Q: What is the target, and what is the site like?

A: It is 7-carboxy-7-deazaguanine synthase (QueE) from Hyperthermus butylicus. The site consists mostly of loops and helices, mixing nonpolar, polar and charged residues. All structures and binding effects here are computed predictions, not laboratory measurements.

Q: The target sequence is: MSRSARRKTSALNTVLRVVEVFASIQGEGPFTGTYSVFVRLAGCNLRCPFCDTRYAWSLEAGKPLGVEELVEEIARYEPSLVVITGGEPLLQRHPLNSLVEGLESLGLRVQLETNGILPAPARDEQLWRVYHVVSPKDVPVRVPGAKLHPSWVDYARATGRAWFKFLVANEQHVREVAEYVAKLGIPRSRVYIMPLTPEKLDMKELLELHSRIASLAVKWRLNFSPRLHLLVQLP

The starting minibinder, our initial template, is: SPEDVIREIEETLAKVIELTLKAAEAARRGNLEEAARYLREALELMRKAAELARRIGHEELEREIRELIELIERFIKLIREERE

Computed backbone of the complex, before any changes:
């Protein structure tokens, strides 16, 4: 590949469309409880019928920010974890790899949240070295066209840096998840079930749902993920 | 029926997802022109989806799709200008 072609690719990779950057606690998955900076990227490649807002589709929701500027902003928070989320962050894959490079050069630990439709990182990508929480949307809540790319299972096996997280409301959903992960060969140690929270739950209802889903996780020998940020009322 | 048209919109957007996968793959290999071609095809399908949303009077969905169309158009323009 010519030096000129690499420079053109780098120019396209220097800007991310960012909805928000904020400090909070990672409330979900294997890093639950970690002081984190969240970087929400614009754009989504799914239309979720159970979603109350459609704005997550719009790439215009974010402001263009230079990758170097964004790295400096994130570093000022002194995070224990940088959580890259969105929309779907992998829609901005090339500038995202540049962001990851910058964050790793400062020794910052990075976790990506993805719906898993786009392929897992290749070995020569900066994203190869970061942690991933993959939330497939074709089970048990079935979003049309939301098929998990098979490379994520291979990536998880090869690296140990990916986990799979599923929203569930009841035992039938848990059974569907268990059948799905068994079919794909995803080990239970990499699987989290998490409460599917309707838009308007009071705290008592939220706690009851957490208790119910946690009990199912024990029964089915799967990991449980809270939505801790909802329980403690953080963003 | 409006429900049938919404299903057609969802099916059309599923094809858009497949095209964005191909565009991302092409861009990863450094093939910006191929990535742009996939994005242009995705754009045409999104315009179809927006028109379907308009026909059933689903103004919010139509607006959301057209906002995404505009963003993708700007991204394709950036790729073209980069090559110039």

What happens with the binder substitutions L to F at position 13, L to A at position 21 and L to Y at position 68?

A: The variant is an equally poor predicted binder. Neither it nor the template docks convincingly, so there are no reliable contacts to compare. The template, meaning the best design so far, stays.

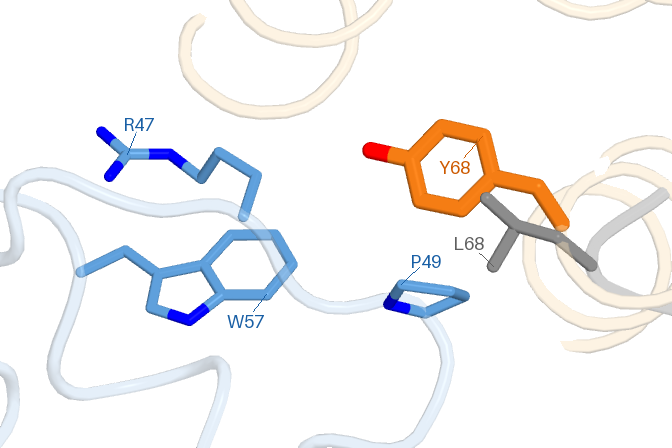
L to Y at position 68 near target R47, P49 and W57, with the old side chain overlaid in gray, the new in orange and target residues in blue. Here and below, any dashes link polar atoms that lie close in one sampled model; a bond that most other predictions lack is treated as absent in the text.

Q: What about E to D at position 10 with L to I at position 78?

A: Predicted binding is just as poor. These conservative substitutions in helices 1 and 3 leave the binder's placement uncertain, and neither is kept.

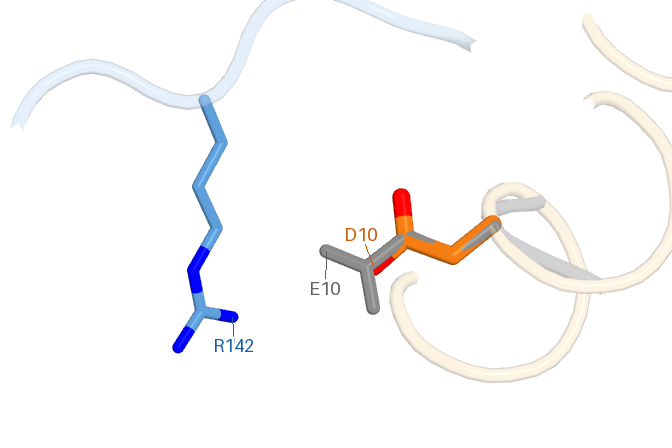
E to D at position 10, overlaid near target R142.

Q: And E to D at position 10 with I to F at position 17?

A: No gain in affinity is expected. Even with an aromatic ring on helix 1, no dependable interface emerges, and the template stands.

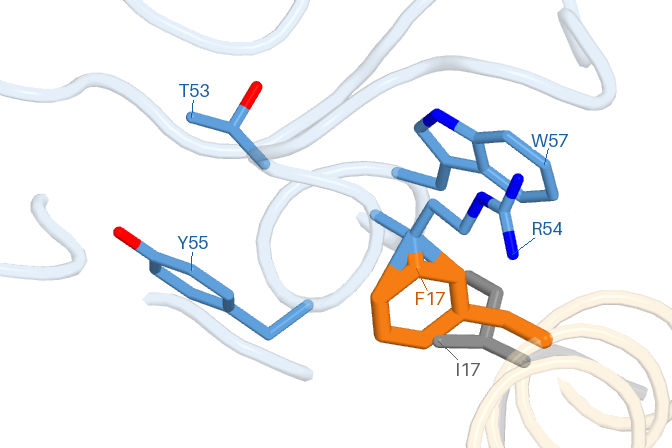
I to F at position 17, overlaid near target T53, R54, Y55 and W57.

Q: What follows from I to W at position 17, R to E at position 74, F to L at position 75 and E to Q at position 82?

A: This variant is predicted to bind far more tightly and becomes the template. It now has a defined placement, with binder W17 against target N45 and I117. On helix 3, binder E74 hydrogen-bonds to target S58 and the L59 backbone, while binder L75 and Q82 meet target L59 and L12, respectively. Tryptophan's broad ring plausibly anchors the binder between loops, but no substitution can be credited alone.

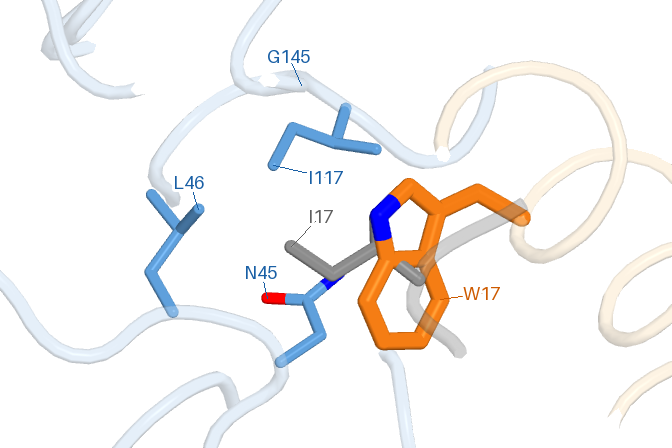
I to W at position 17, with target N45, L46, I117 and G145.

Q: How does L to Y at position 68 fare with K to E at position 77?

A: The pair is predicted to impair binding severely and is dropped. In the template, binder L68 rests against target N45 and R47, and binder K77 grazes target E60. The variant has no reliable placement. An acid near target E60 might be repelled, but either substitution could be responsible.

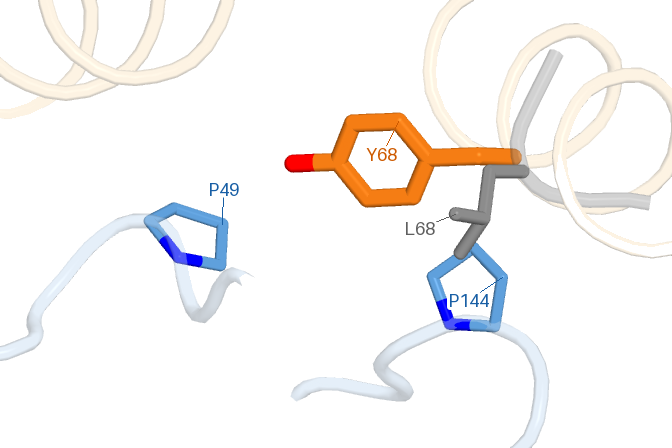
L to Y at position 68, overlaid near target P49 and P144.

Q: What does R to V at position 28 do?

A: It is expected to reduce affinity greatly, so arginine stays. Binder R28, on helix 1, lies against target H94, whereas the valine variant docks unconvincingly. Arginine's reach or charge may matter, and valine also suits helices less well.

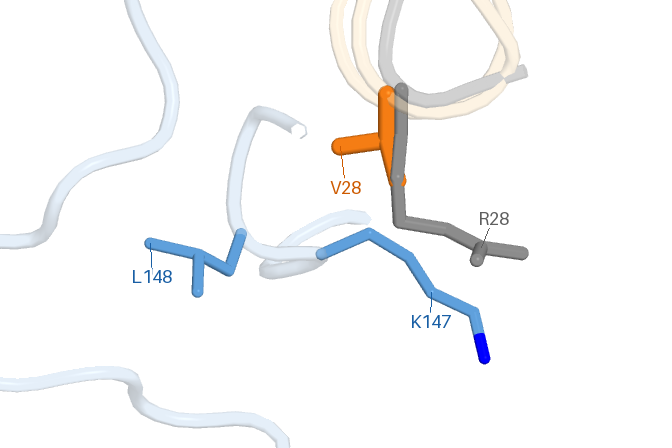
R to V at position 28, overlaid near target K147 and L148.

Q: What about L to A at position 21, E to D at position 60, L to Y at position 68 and E to R at position 74?

A: This is a much poorer predicted binder, and the template holds. Binder L21 touches target P119 in the template, and binder E60 has no consistent partner. The variant's placement is uncertain. Losing binder E74's hydrogen bonds could contribute, though the effects cannot be separated.

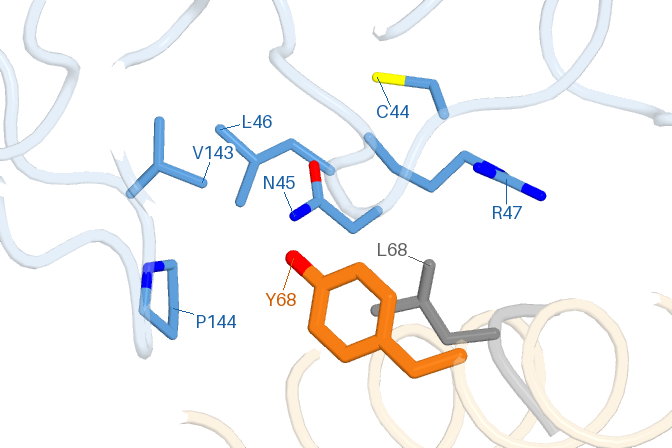
L to Y at position 68, with target N45, L46, R47 and P144.

Q: And L to S at position 21 with L to I at position 78?

A: Predicted affinity is about unchanged, and neither is adopted. Serine still reaches target P119, suggesting that leucine's bulk is dispensable. Binder I78 sits against target R17, which leucine only brushes. Elsewhere, binder R28 gains contact with target E125, while binder L68 loses target R47.

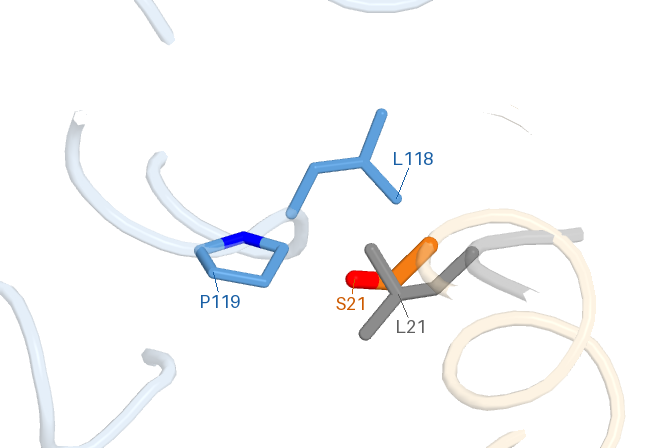
L to S at position 21, with target L118 and P119.

Q: What comes of E to D at position 10, A to L at position 24 and L to I at position 78?

A: Together they are expected to enhance affinity, and all enter the template. Binder position 10 trades contact with target P144 for a hydrogen bond to the target G145 backbone. Binder L24 lightly touches target L91 and H94, where alanine has no lasting contact, and binder I78 settles against target R17 and L59. Several small gains in fit may be adding up.

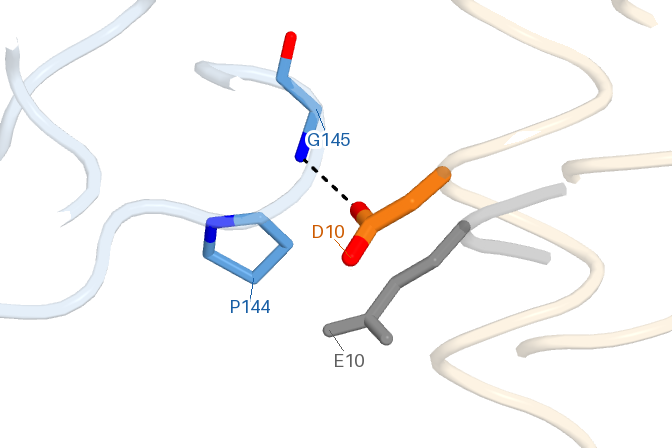
E to D at position 10, with target P144 and G145.

Q: How about L to A at position 21, L to Y at position 68 and K to E at position 77?

A: They are predicted to improve binding greatly, giving a new template. Binder A21 retains contact with target P119. Binder Y68 covers target N45, L46 and R47 as leucine does, adding a hydrogen bond to that arginine's backbone. Binder W17 gains a hydrogen bond to the target N45 backbone, and binder R28 a salt bridge to target D124. In exchange, position 77 loses its salt bridge to target E60, and binder E74 its hydrogen bonds.

All three substitutions also appear in much poorer predicted binders, so their value seems to depend on the surrounding sequence.

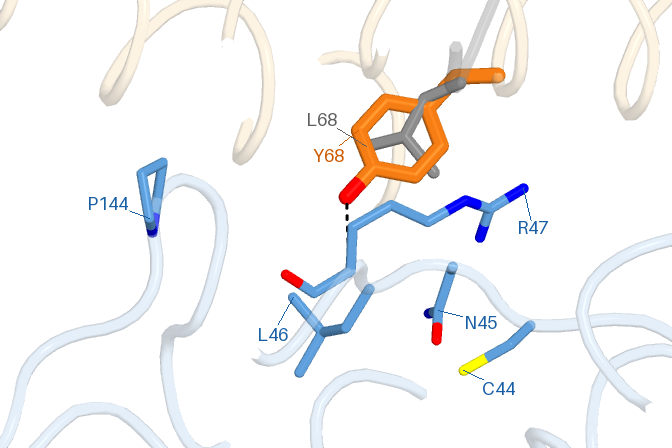
L to Y at position 68, with target C44, N45, L46 and R47.

Q: What is the effect of A to E at position 14?

A: The variant is predicted to bind far more weakly and is set aside. Binder A14, on helix 1, just reaches target G145, and with glutamate the docking becomes unreliable. There may be too little room for a long, charged side chain beside this loop.

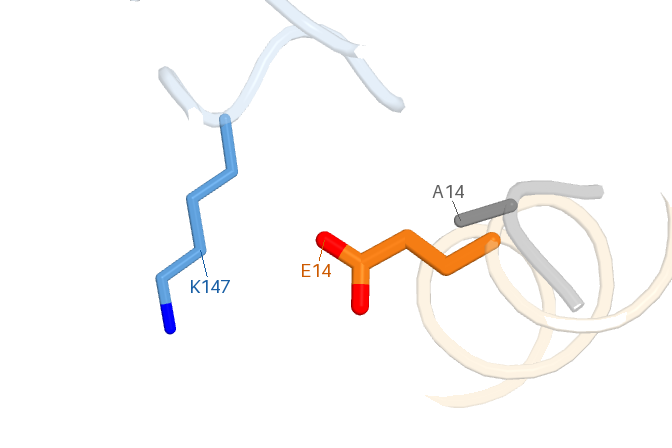
A to E at position 14, overlaid near target K147.

Q: And W to F at position 17 with E to R at position 74?

A: These are expected to reduce affinity sharply, so neither is kept. Phenylalanine still meets target N45 and I117 but lacks the ring NH for tryptophan's backbone hydrogen bond. Binder R74 replaces a like-charge approach to target E60 with a salt bridge, yet comes close to positive target R17. Binder L61, E67 and Q82 also lose contacts. Either substitution could account for the decline.

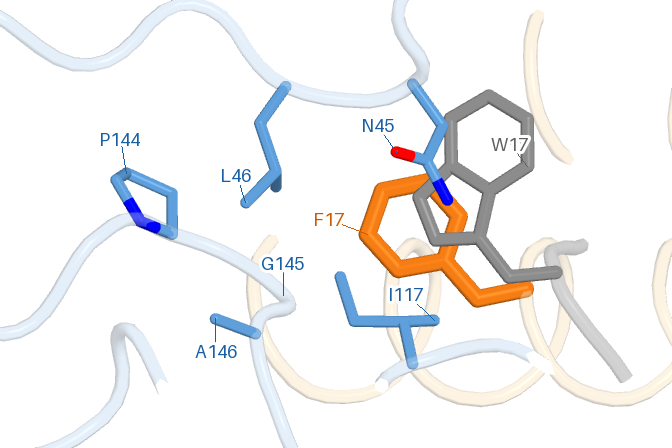
W to F at position 17, with target N45, L46, I117 and G145.

Q: What about A to E at position 27, Y to F at position 68 and Q to W at position 82?

A: This is a better predicted binder and becomes the template. Binder E27 hydrogen-bonds to target H94, where alanine has no stable partner. Near the end of helix 3, position 82 leaves target L12 and lays its new ring against target Q92, H94 and P95. Binder F68 keeps tyrosine's packing without the hydrogen bond. The added contacts around target H94 may outweigh that loss.

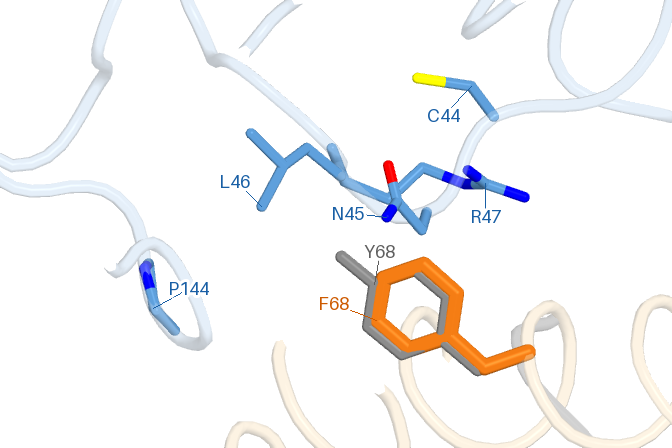
Y to F at position 68, with target N45, L46 and R47.

Q: What does L to M at position 71 do?

A: Predicted binding is much the same, so leucine remains. Binder L71, on helix 3, contacts target G43, L59 and L91. Flexible methionine also reaches target C44 and N45, but the contacts do not explain why this brings no benefit.

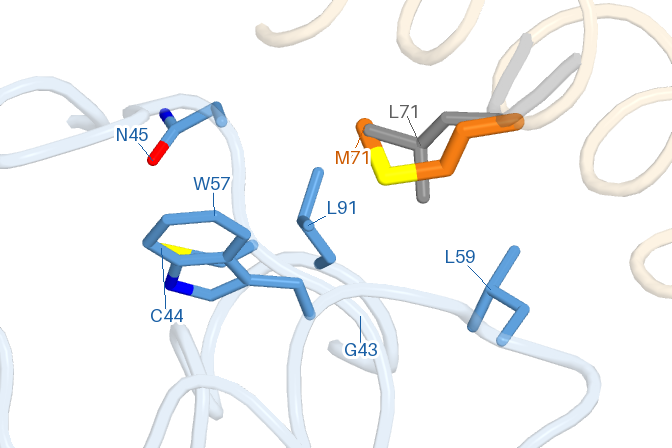
L to M at position 71, with target G43, C44, N45, L59 and L91.

Q: Which design is best overall?

A: The template carrying E27, F68 and W82, which has a confidently modelled interface and is predicted to bind far more tightly than the start. Its sequence is: SPEDVIREIDETLAKVWELTAKALEAERRGNLEEAARYLREALELMRKAAELARRIGHEELEREIREFIELIEELIEIIREWRE

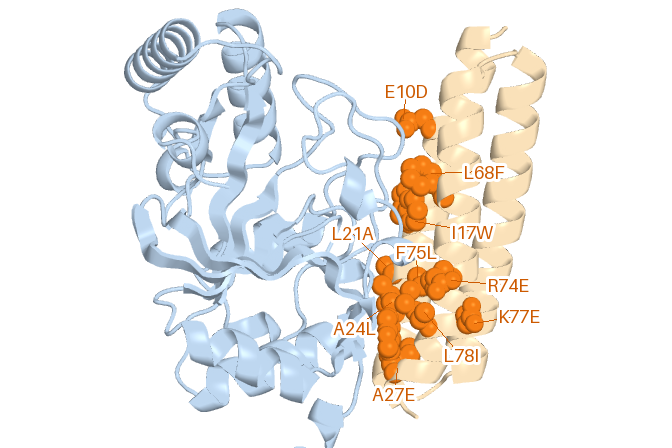
The final complex, with the target pale blue, the binder pale orange and side chains that differ from the start as orange spheres.

Q: What does this target want from a binder?

A: The predictions favor an interface built from helices 1 and 3, though most preferences are inferred from combined substitutions. On helix 1, they favor tryptophan at 17 against target N45 and I117, a short acid at 10 beside target R142 and G145, and arginine at 28 for target D124. Alanine suffices at 21, while binder L24 meets target L91 and binder E27 bonds to target H94.

On helix 3, they favor an aromatic ring at 68 along target N45 to R47, nonpolar side chains at 71 and 78 around target L59, and tryptophan at 82 beside target H94. Binder E74 and E81 supply acids for target R17.

The clearest things to avoid are glutamate at 14 and valine at 28, each predicted to impair binding greatly on its own. Phenylalanine at 17 combined with arginine at 74 is also strongly disfavored.